Reading a Binder Interface Round by Round: A Minibinder Against a Bacterial Polynucleotide Kinase

The target is a bacterial polynucleotide kinase, possibly one domain of it, and the binder is a minibinder of 70 residues. The chemical problem is a mixed surface: greasy patches that want to be covered lie right beside charged groups that want partners. A good binder has to satisfy both at once. Structures and outcomes alike are computed predictions of binding; nothing here was measured in an assay.

Target sequence: MDGWIGVDLDGTLAHLGGYKGMDFIGSPITVMVNRVKRWLELGIRVKILTARVADDPDGHNKKVIEAYLKQHVGQVLEITCQKDMNMFELWDDRCVQVVKNTGLRVGEERRIHTREAAAR
Starting binder sequence: RKRKLSKEEKKYIFREFFRLVSQIRNNPDDDDSREQRRAVLRQFLQYAEQVDDDDGEFDFMNRLARRALQ

This is the structural model for those sequences.
């Protein structure tokens, strides 16, 4: 069984300046592309997790992304719009990390303690 | 001085680490199995501290291990 790292496309792997249709993907973000390449060299499974394939019955958007990956990463990766039980980690510019089992975002525990101390 | 690992040693370690984390996520823990897997995760963290990781290749493994031990 193989776990995988999920990587968002627009804004994470590729520059996002504004919506220009499903045939356009921005230039590669070099730091993130190189990070993905290093993971792949170590045998780590990486999937592109993107909304672009959520409504893609003909597979056209997937083919556009596959060509982009071949050009900029050097190989085609799995592409999905769904998590599964084997996603170990997500890289996405639009996420807020929460501390496990707390409902608090990273760092929020410290601010709560500071407010409680001040209220005394 | 920290050790430097070969590329093949890194691949083996990452493959075994992913197998372990997958078992933790996919199987209900009984008391003995849970403690065995947590002990192995702690060993991975101790081992990662001894490795020359200037490129940050072990960062992902360390994050996963720490989250699994919470």

On the target, the greasy part of the site includes Ile5, Trp39, Leu42, Ile44, Met85 and Phe88. Among them sit the positive Arg38 and Lys100 and the negative Glu41 and Glu89. Each round below applies one or more edits to the template, the best design so far. An edit that improves the prediction joins the template; otherwise the template stays as it was.

Round 1. The edits are p.Phe14His in the binder's first helix, with p.Leu64Met and p.Arg67Gln in its third. The model cannot place the starting design on the target with confidence, so what the old residues touch is unknown. With these edits the binder is less likely to bind, by the model, and the template is unchanged. The new side chains have no reliable placement either. Together the edits remove an aromatic ring and a positive charge, which may matter, but no contact shows it.

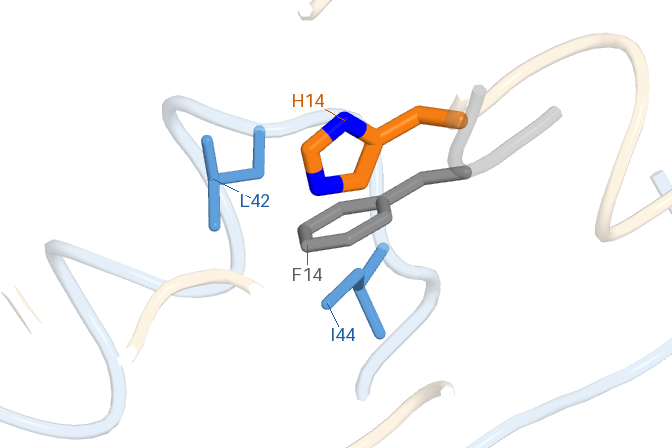
Close-up of p.Phe14His, with the old side chain in gray, the new one in orange and target residues Leu42 and Ile44 in blue. Here and below, any dashes link polar atoms that lie close in one sampled model; some don't hold up in repeat predictions, and the text doesn't count them.

Round 2. Here p.Arg15Ala, in the first helix, comes with p.Val51Tyr, in the loop before the third helix. The first trades a long charged side chain for a small one; the second puts a bulky aromatic ring in place of a small greasy group. The template's pose is still too uncertain to assign contacts to either residue. The predicted effect is roughly neutral, and neither edit is kept. The pose remains unclear, so the result has no structural explanation.

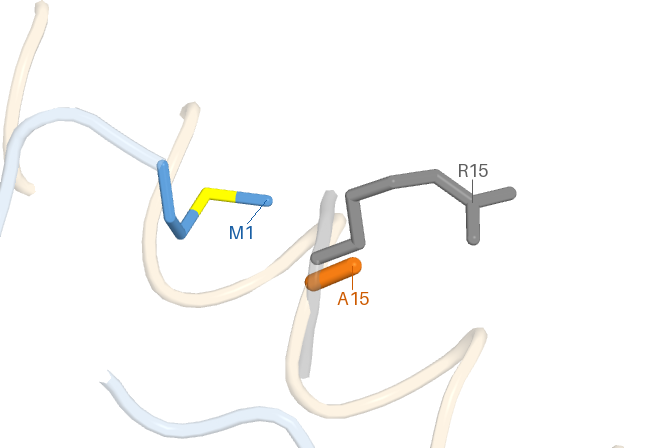
Close-up of p.Arg15Ala, with target residue Met1 drawn.

Round 3. Two first-helix edits come together: p.Lys7Arg, which preserves a positive charge, and p.Phe18Met, which swaps a ring for a flexible greasy chain. Again, the old contacts cannot be read. Predicted binding is about level with the template, which stays as it was. Both swaps are conservative in charge or greasiness, which fits a small effect, though the model offers no dependable contacts to confirm it.

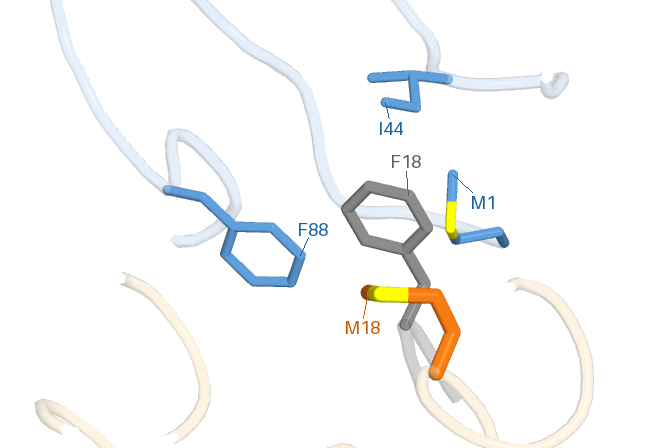
Close-up of p.Phe18Met, with target residues Met1, Ile44 and Phe88 drawn.

Round 4. Both edits fall in the third helix: p.Phe60Leu and p.Leu64Val. Each replaces a greasy side chain with a smaller greasy one, and the contacts of the old pair are unknown. The modelled interaction gets stronger, and both edits join the template. The pose is now clear enough to read: Leu60 lies against the target's Ile5, Trp39, Ile44 and Phe88, while Val64 covers Phe88. Smaller side chains may fit this greasy surface better, but the two edits cannot be credited separately.

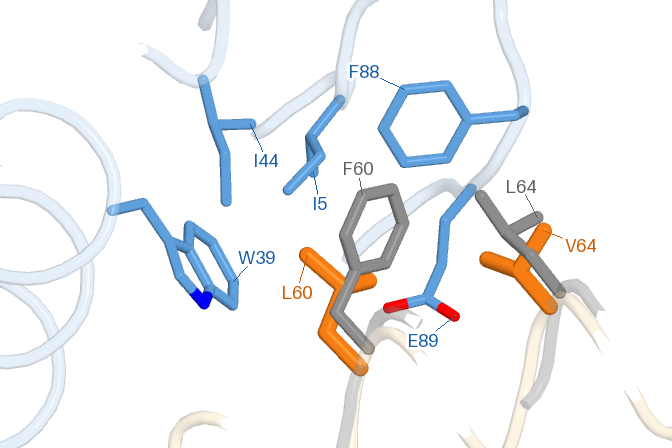
Close-up of p.Phe60Leu and p.Leu64Val, with target residues Ile5, Trp39, Ile44, Phe88 and Glu89 drawn.

Round 5. The edits are p.Asp55Glu, in the loop, and p.Leu60Val, in the third helix. In the template, Asp55 rests against the target's Arg38, and Leu60 covers Ile5, Trp39, Ile44 and Phe88. The model sees little difference in binding, so neither edit carries forward. Glu55 has no steady contact, and Val60 makes only light ones. Binder Phe14 also loses Ile44, while binder Asn26 gains a hydrogen bond to the target's Asn86. That gain may offset some of the lost greasy contact.

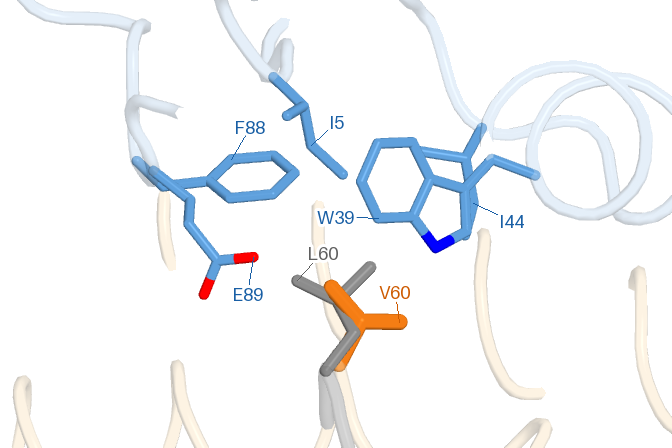
Close-up of p.Leu60Val, with target residues Ile5, Trp39, Ile44, Phe88 and Glu89 drawn.

Round 6. Now p.Phe18Val, in the first helix, joins p.Arg63Lys, in the third. Phe18 covers the target's Met1, Ile44 and Phe88; Arg63 forms a salt bridge with Glu89. Predicted binding is much weaker, and the template stands. The model no longer places either new residue with confidence. Valine offers far less greasy surface than phenylalanine, a plausible cause, but the lysine arrives at the same time and the two effects cannot be separated.

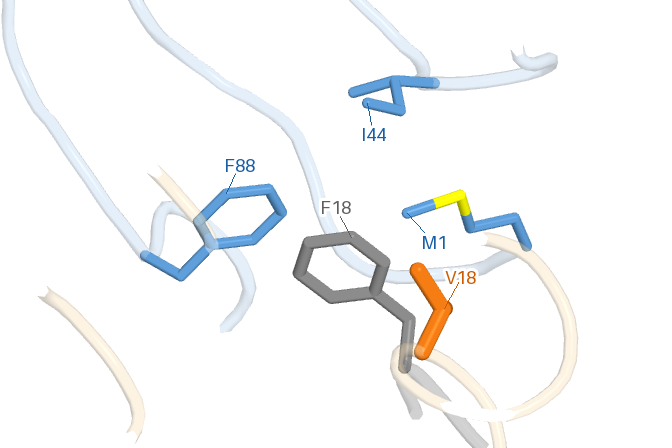
Close-up of p.Phe18Val, laid onto the earlier design's pose, with target residues Met1, Ile44 and Phe88 drawn.

Round 7. A single edit, p.Lys7Leu, changes the start of the first helix. Lys7 makes only slight contact with the target's Glu41. The edit makes the binder more likely to bind, by the model, and Leu7 enters the template. It now rests more firmly against Glu41, and binder Arg25 gains a side-chain hydrogen bond to the backbone of Met85. Charge does not explain this, since lysine should suit a glutamate better than leucine does; the contacts leave the reason open.

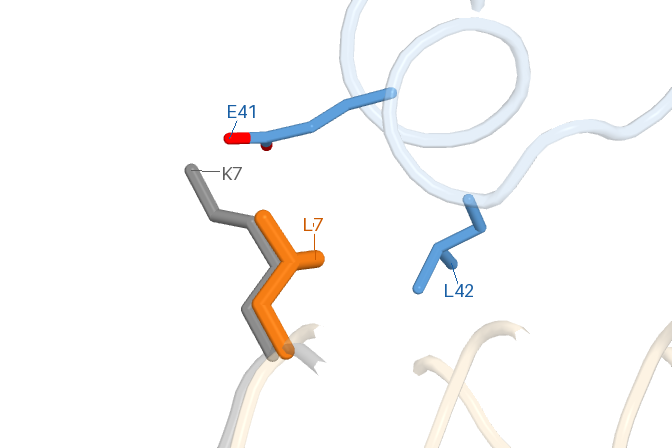
Close-up of p.Lys7Leu, with target residues Glu41 and Leu42 drawn.

Round 8. The edits are p.Phe14Tyr, in the first helix, and p.Arg63Leu, in the third. Phe14 lies on the target's Leu42, and Arg63 pairs with Glu89. The predicted effect is strongly negative, so both edits are dropped. The confident pose is gone, leaving no new contacts to read. Leucine cannot form a salt bridge with Glu89, which may contribute, but this round does not isolate it from the tyrosine.

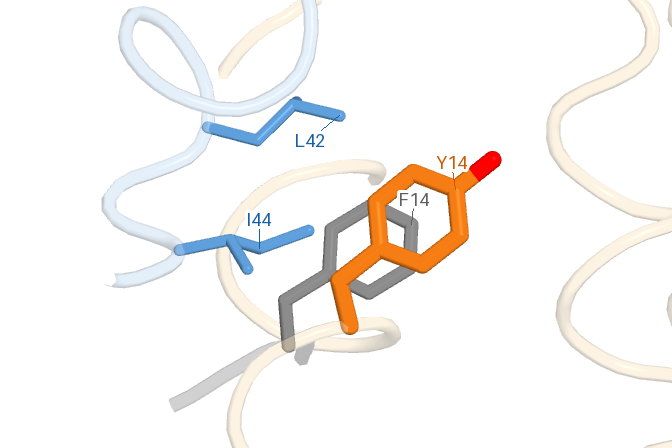
Close-up of p.Phe14Tyr, with target residues Leu42 and Ile44 drawn.

Round 9. This time p.Phe18Tyr accompanies p.Arg63Lys. The old residues do what they did before: Phe18 covers Met1, Ile44 and Phe88 of the target, and Arg63 holds Glu89. The model expects far weaker binding, and the template does not change. Once more neither new side chain is placed with confidence. Tyrosine keeps the ring but adds a polar group, perhaps unwelcome among greasy neighbors; the paired lysine keeps that from being a firm conclusion.

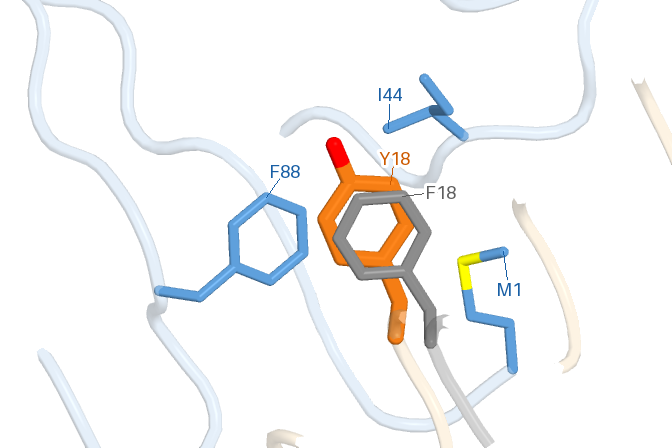
Close-up of p.Phe18Tyr, with target residues Met1, Ile44 and Phe88 drawn.

Round 10. Three edits arrive together: p.Phe14Ile in the first helix, p.Glu57Phe in the loop and p.Leu60Met in the third helix. Phe14 and Glu57 both rest on the target's Leu42, while Leu60 covers Ile5, Trp39 and Phe88. Predicted binding is weaker, and none of the three is kept. Ile14 moves to Ile44 and Phe57 still covers Leu42, but Met60 only grazes Ile44 and Glu89. Binder Phe18 also loses Ile44. Reduced greasy coverage is a likely reason, shared among the three edits.

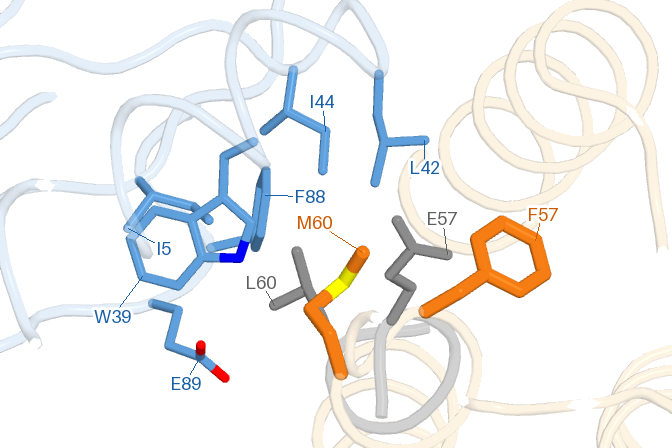
Close-up of p.Leu60Met and p.Glu57Phe, with target residues Ile5, Trp39, Leu42, Ile44, Phe88 and Glu89 drawn.

Round 11. One edit, p.Arg67Leu, sits near the end of the third helix. The side chain of Arg67 hydrogen-bonds to the backbone of the target's Phe88 and forms a salt bridge with Glu89, while its own backbone hydrogen-bonds to Lys100. Without it, the modelled interaction gets weaker, and the arginine stays in the template. Leu67 has only a slight contact with Lys100, and binder Leu60 loses Phe88. A greasy side chain cannot replace the lost charge pairing, which probably accounts for the drop.

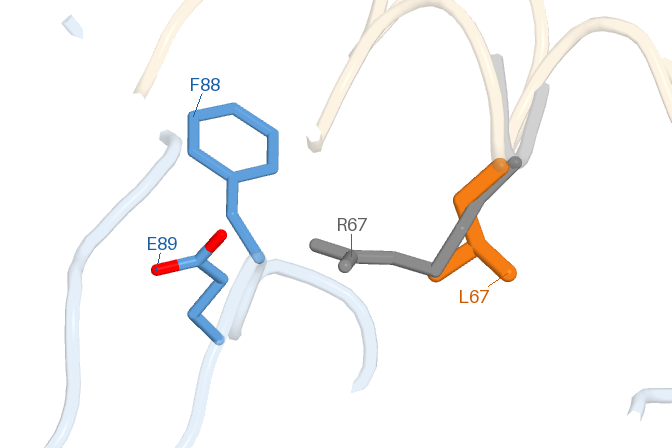
Close-up of p.Arg67Leu, with target residues Phe88 and Glu89 drawn.

Round 12. The edits are p.Val40Leu, in the second helix, and p.Glu57Asp, in the loop. Val40 has no steady contact with the target; Glu57 lies against Leu42. The predicted effect is strongly positive, and both edits join the template. Asp57 still covers Leu42 and now forms a salt bridge with the target's Arg38, whereas Leu40 stays clear of the target. Binder Leu7 also reaches Leu42, and Arg67 gains packing on Glu89 but loses its backbone hydrogen bond to Lys100. The new salt bridge is a reasonable explanation, though Leu40's share is unknown.

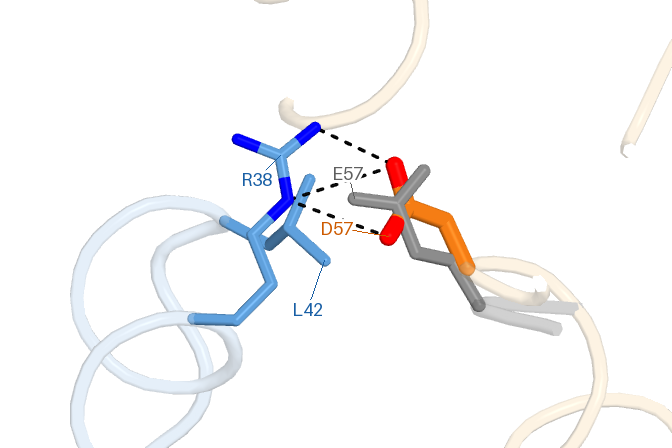
Close-up of p.Glu57Asp, with target residues Arg38 and Leu42 drawn.

Round 13. Three edits enter: p.Lys10Arg and p.Phe18Tyr in the first helix, and p.Ala68Lys in the third. Lys10 covers the target's Leu42 despite sitting near the like-charged Arg38. Phe18 lies on Ile44 and Phe88, and Ala68 only brushes Lys100. By the model, this version is far less likely to bind, and the template holds. Arg10 is still near Arg38 but loses Leu42; Tyr18 touches Met1 and Phe88 but not Ile44; Lys68 brushes Lys100. Lost greasy contact and added like charge may both contribute, and the round cannot divide the blame.

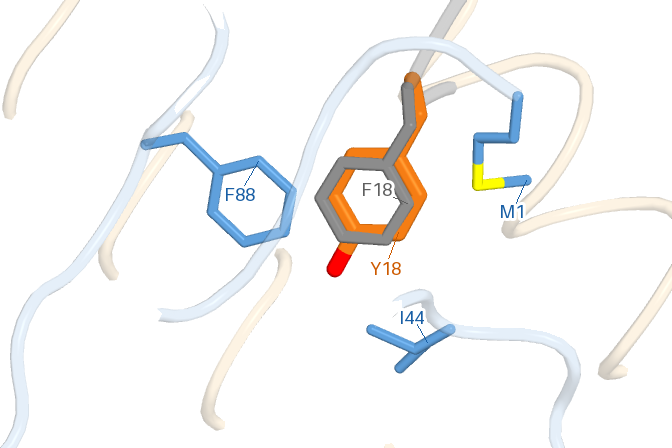
Close-up of p.Phe18Tyr, with target residues Met1, Ile44 and Phe88 drawn.

Round 14. The lone edit is p.Phe44Leu, in the second helix, where Phe44 has no steady contact with the target. Predicted binding hardly moves, and the template keeps its phenylalanine. Leu44 makes no steady contact either. Elsewhere, Phe14 gains Ile44 and Phe18 gains Gly3 and Ile5, while Leu7 loses Leu42 and Leu60 loses Phe88. A position away from the interface would be expected to have little direct influence, and the scattered gains and losses may roughly cancel.

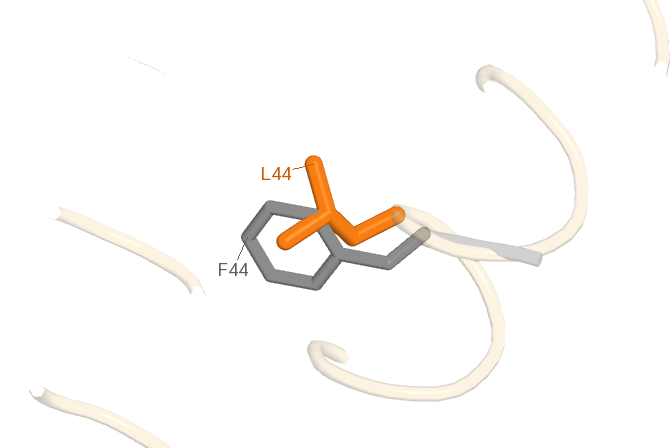
Close-up of p.Phe44Leu, where no target residue is close enough to be drawn.

Round 15. Here p.Arg25Ile, in the first helix, is paired with p.Leu45Ala, in the second. Arg25 lightly touches the target's Met85, Asn86, Met87 and Phe88; Leu45 has no steady target contact. Predicted binding is weaker, so neither edit is carried forward. Ile25 lies on Met85 alone, and Ala45 touches nothing steadily. Phe14 gains Ile44 and the backbone of Gln70 bonds to Lys100, but Leu7 loses Leu42. Isoleucine cannot offer arginine's polar contacts, one possible reason, with Ala45's effect left unresolved.

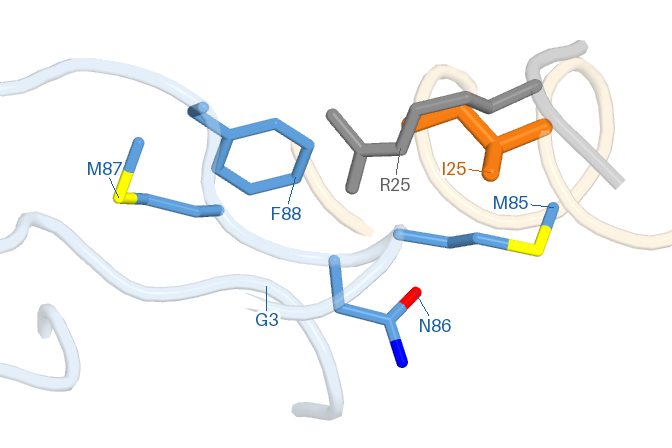
Close-up of p.Arg25Ile, with target residues Gly3, Met85, Asn86, Met87 and Phe88 drawn.

Round 16. The edits are p.Phe14Tyr and p.Arg15Ala, neighbors in the first helix, and p.Glu49Gly in the second. Phe14 covers the target's Leu42; Arg15 and Glu49 have no steady contact with it. The modelled interaction gets stronger, and all three edits join the template. Tyr14 covers both Leu42 and Ile44, while Ala15 and Gly49 stay clear of the target. Phe18 gains Gly3 and Val21 gains Phe88, against losses by Leu7 at Glu41 and Leu60 at Phe88. Tyrosine's wider contact may help, but the credit belongs to the set.

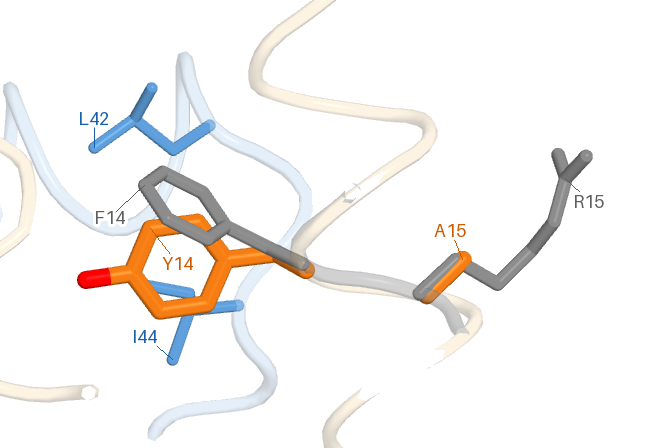
Close-up of p.Phe14Tyr and p.Arg15Ala, with target residues Leu42 and Ile44 drawn.

Round 17. The edit p.Arg67Leu returns, alone, on the newer template. Arg67 hydrogen-bonds through its side chain to the backbone of Phe88, packs on and pairs with Glu89, and uses its own backbone to reach Lys100. The binder becomes less likely to bind, by the model, and Arg67 remains. Leu67 retains only a faint contact with Lys100. As in round 11, losing the charged partner for Glu89 is the likely reason.

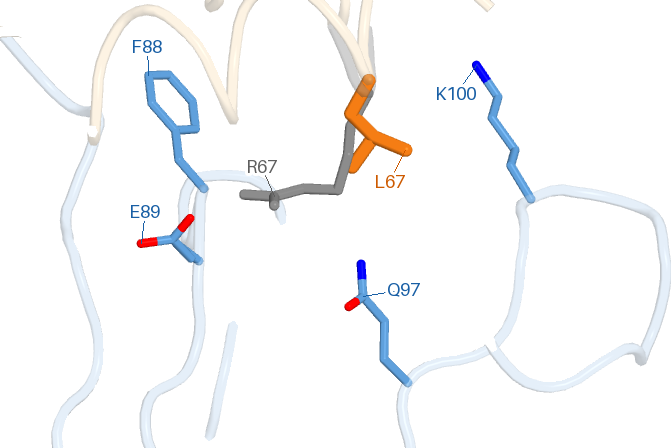
Close-up of p.Arg67Leu, with target residues Phe88, Glu89, Gln97 and Lys100 drawn.

Round 18. Two histidines come in: p.Asn26His at the end of the first helix and p.Asn62His in the third. Asn26 hydrogen-bonds to the target's Asn86, whereas Asn62 has no steady target contact. The predicted effect is negative, and both asparagines stay. His26 lies on Met85 instead of bonding to Asn86, His62 touches nothing steadily, and Phe18 loses Gly3. The missing hydrogen bond may matter, though the second histidine clouds the reading.

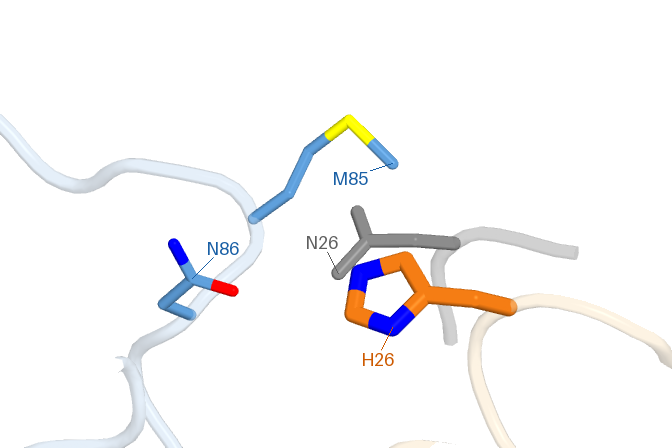
Close-up of p.Asn26His, with target residues Met85 and Asn86 drawn.

The best design overall is the template left by round 16. It carries p.Lys7Leu, p.Phe14Tyr, p.Arg15Ala, p.Val40Leu, p.Glu49Gly, p.Glu57Asp, p.Phe60Leu and p.Leu64Val, and its predicted binding is far stronger than the starting design's.

Final binder sequence: RKRKLSLEEKKYIYAEFFRLVSQIRNNPDDDDSREQRRALLRQFLQYAGQVDDDDGDFDLMNRVARRALQ

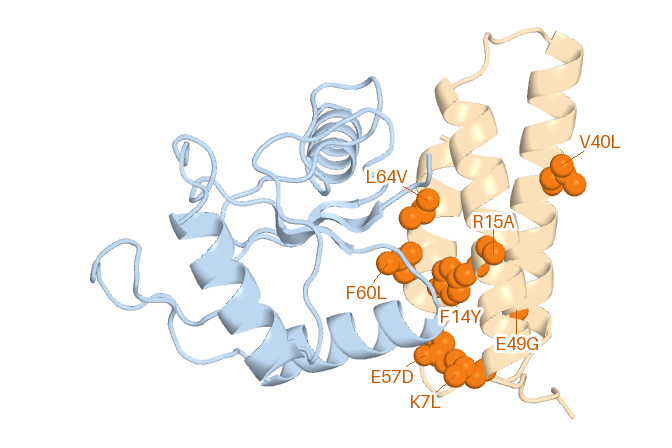
The whole final complex, with the target in pale blue, the binder in pale orange and the side chains that differ from the start as orange spheres.

What this target wants from a binder, as far as the predictions go, is a greasy center with well-placed charges around it. The first and third helices carry most of the interface. Position 18 favors phenylalanine, which covers Gly3, Ile5, Ile44 and Phe88; valine and tyrosine appear only in much weaker sets, always with other edits, while methionine made little difference before the pose was clear. Position 14 favors an aromatic ring over Leu42 and Ile44, with tyrosine acceptable in the final setting. At position 60, a mid-sized greasy side chain suits Ile5 and Trp39: leucine serves well, valine ranks about the same, and methionine came only in a weaker set. Val64 and Val21 add cover on Phe88.

Around that center, the clearest lesson is Arg67, whose replacement by leucine alone weakens predicted binding twice. Arg63 also pairs with Glu89, and every set that replaces it fares much worse, though never in isolation. Asp57 is favored opposite Arg38, Arg25 beside Met85 and Phe88, and Asn26 opposite Asn86, each with the doubt that comes from paired edits. The predictions advise against giving up the positive charges that face Glu89, shrinking the ring at position 18, or adding positive charge near Arg38 and Lys100. Leu7 is favored too, but its contacts do not say why.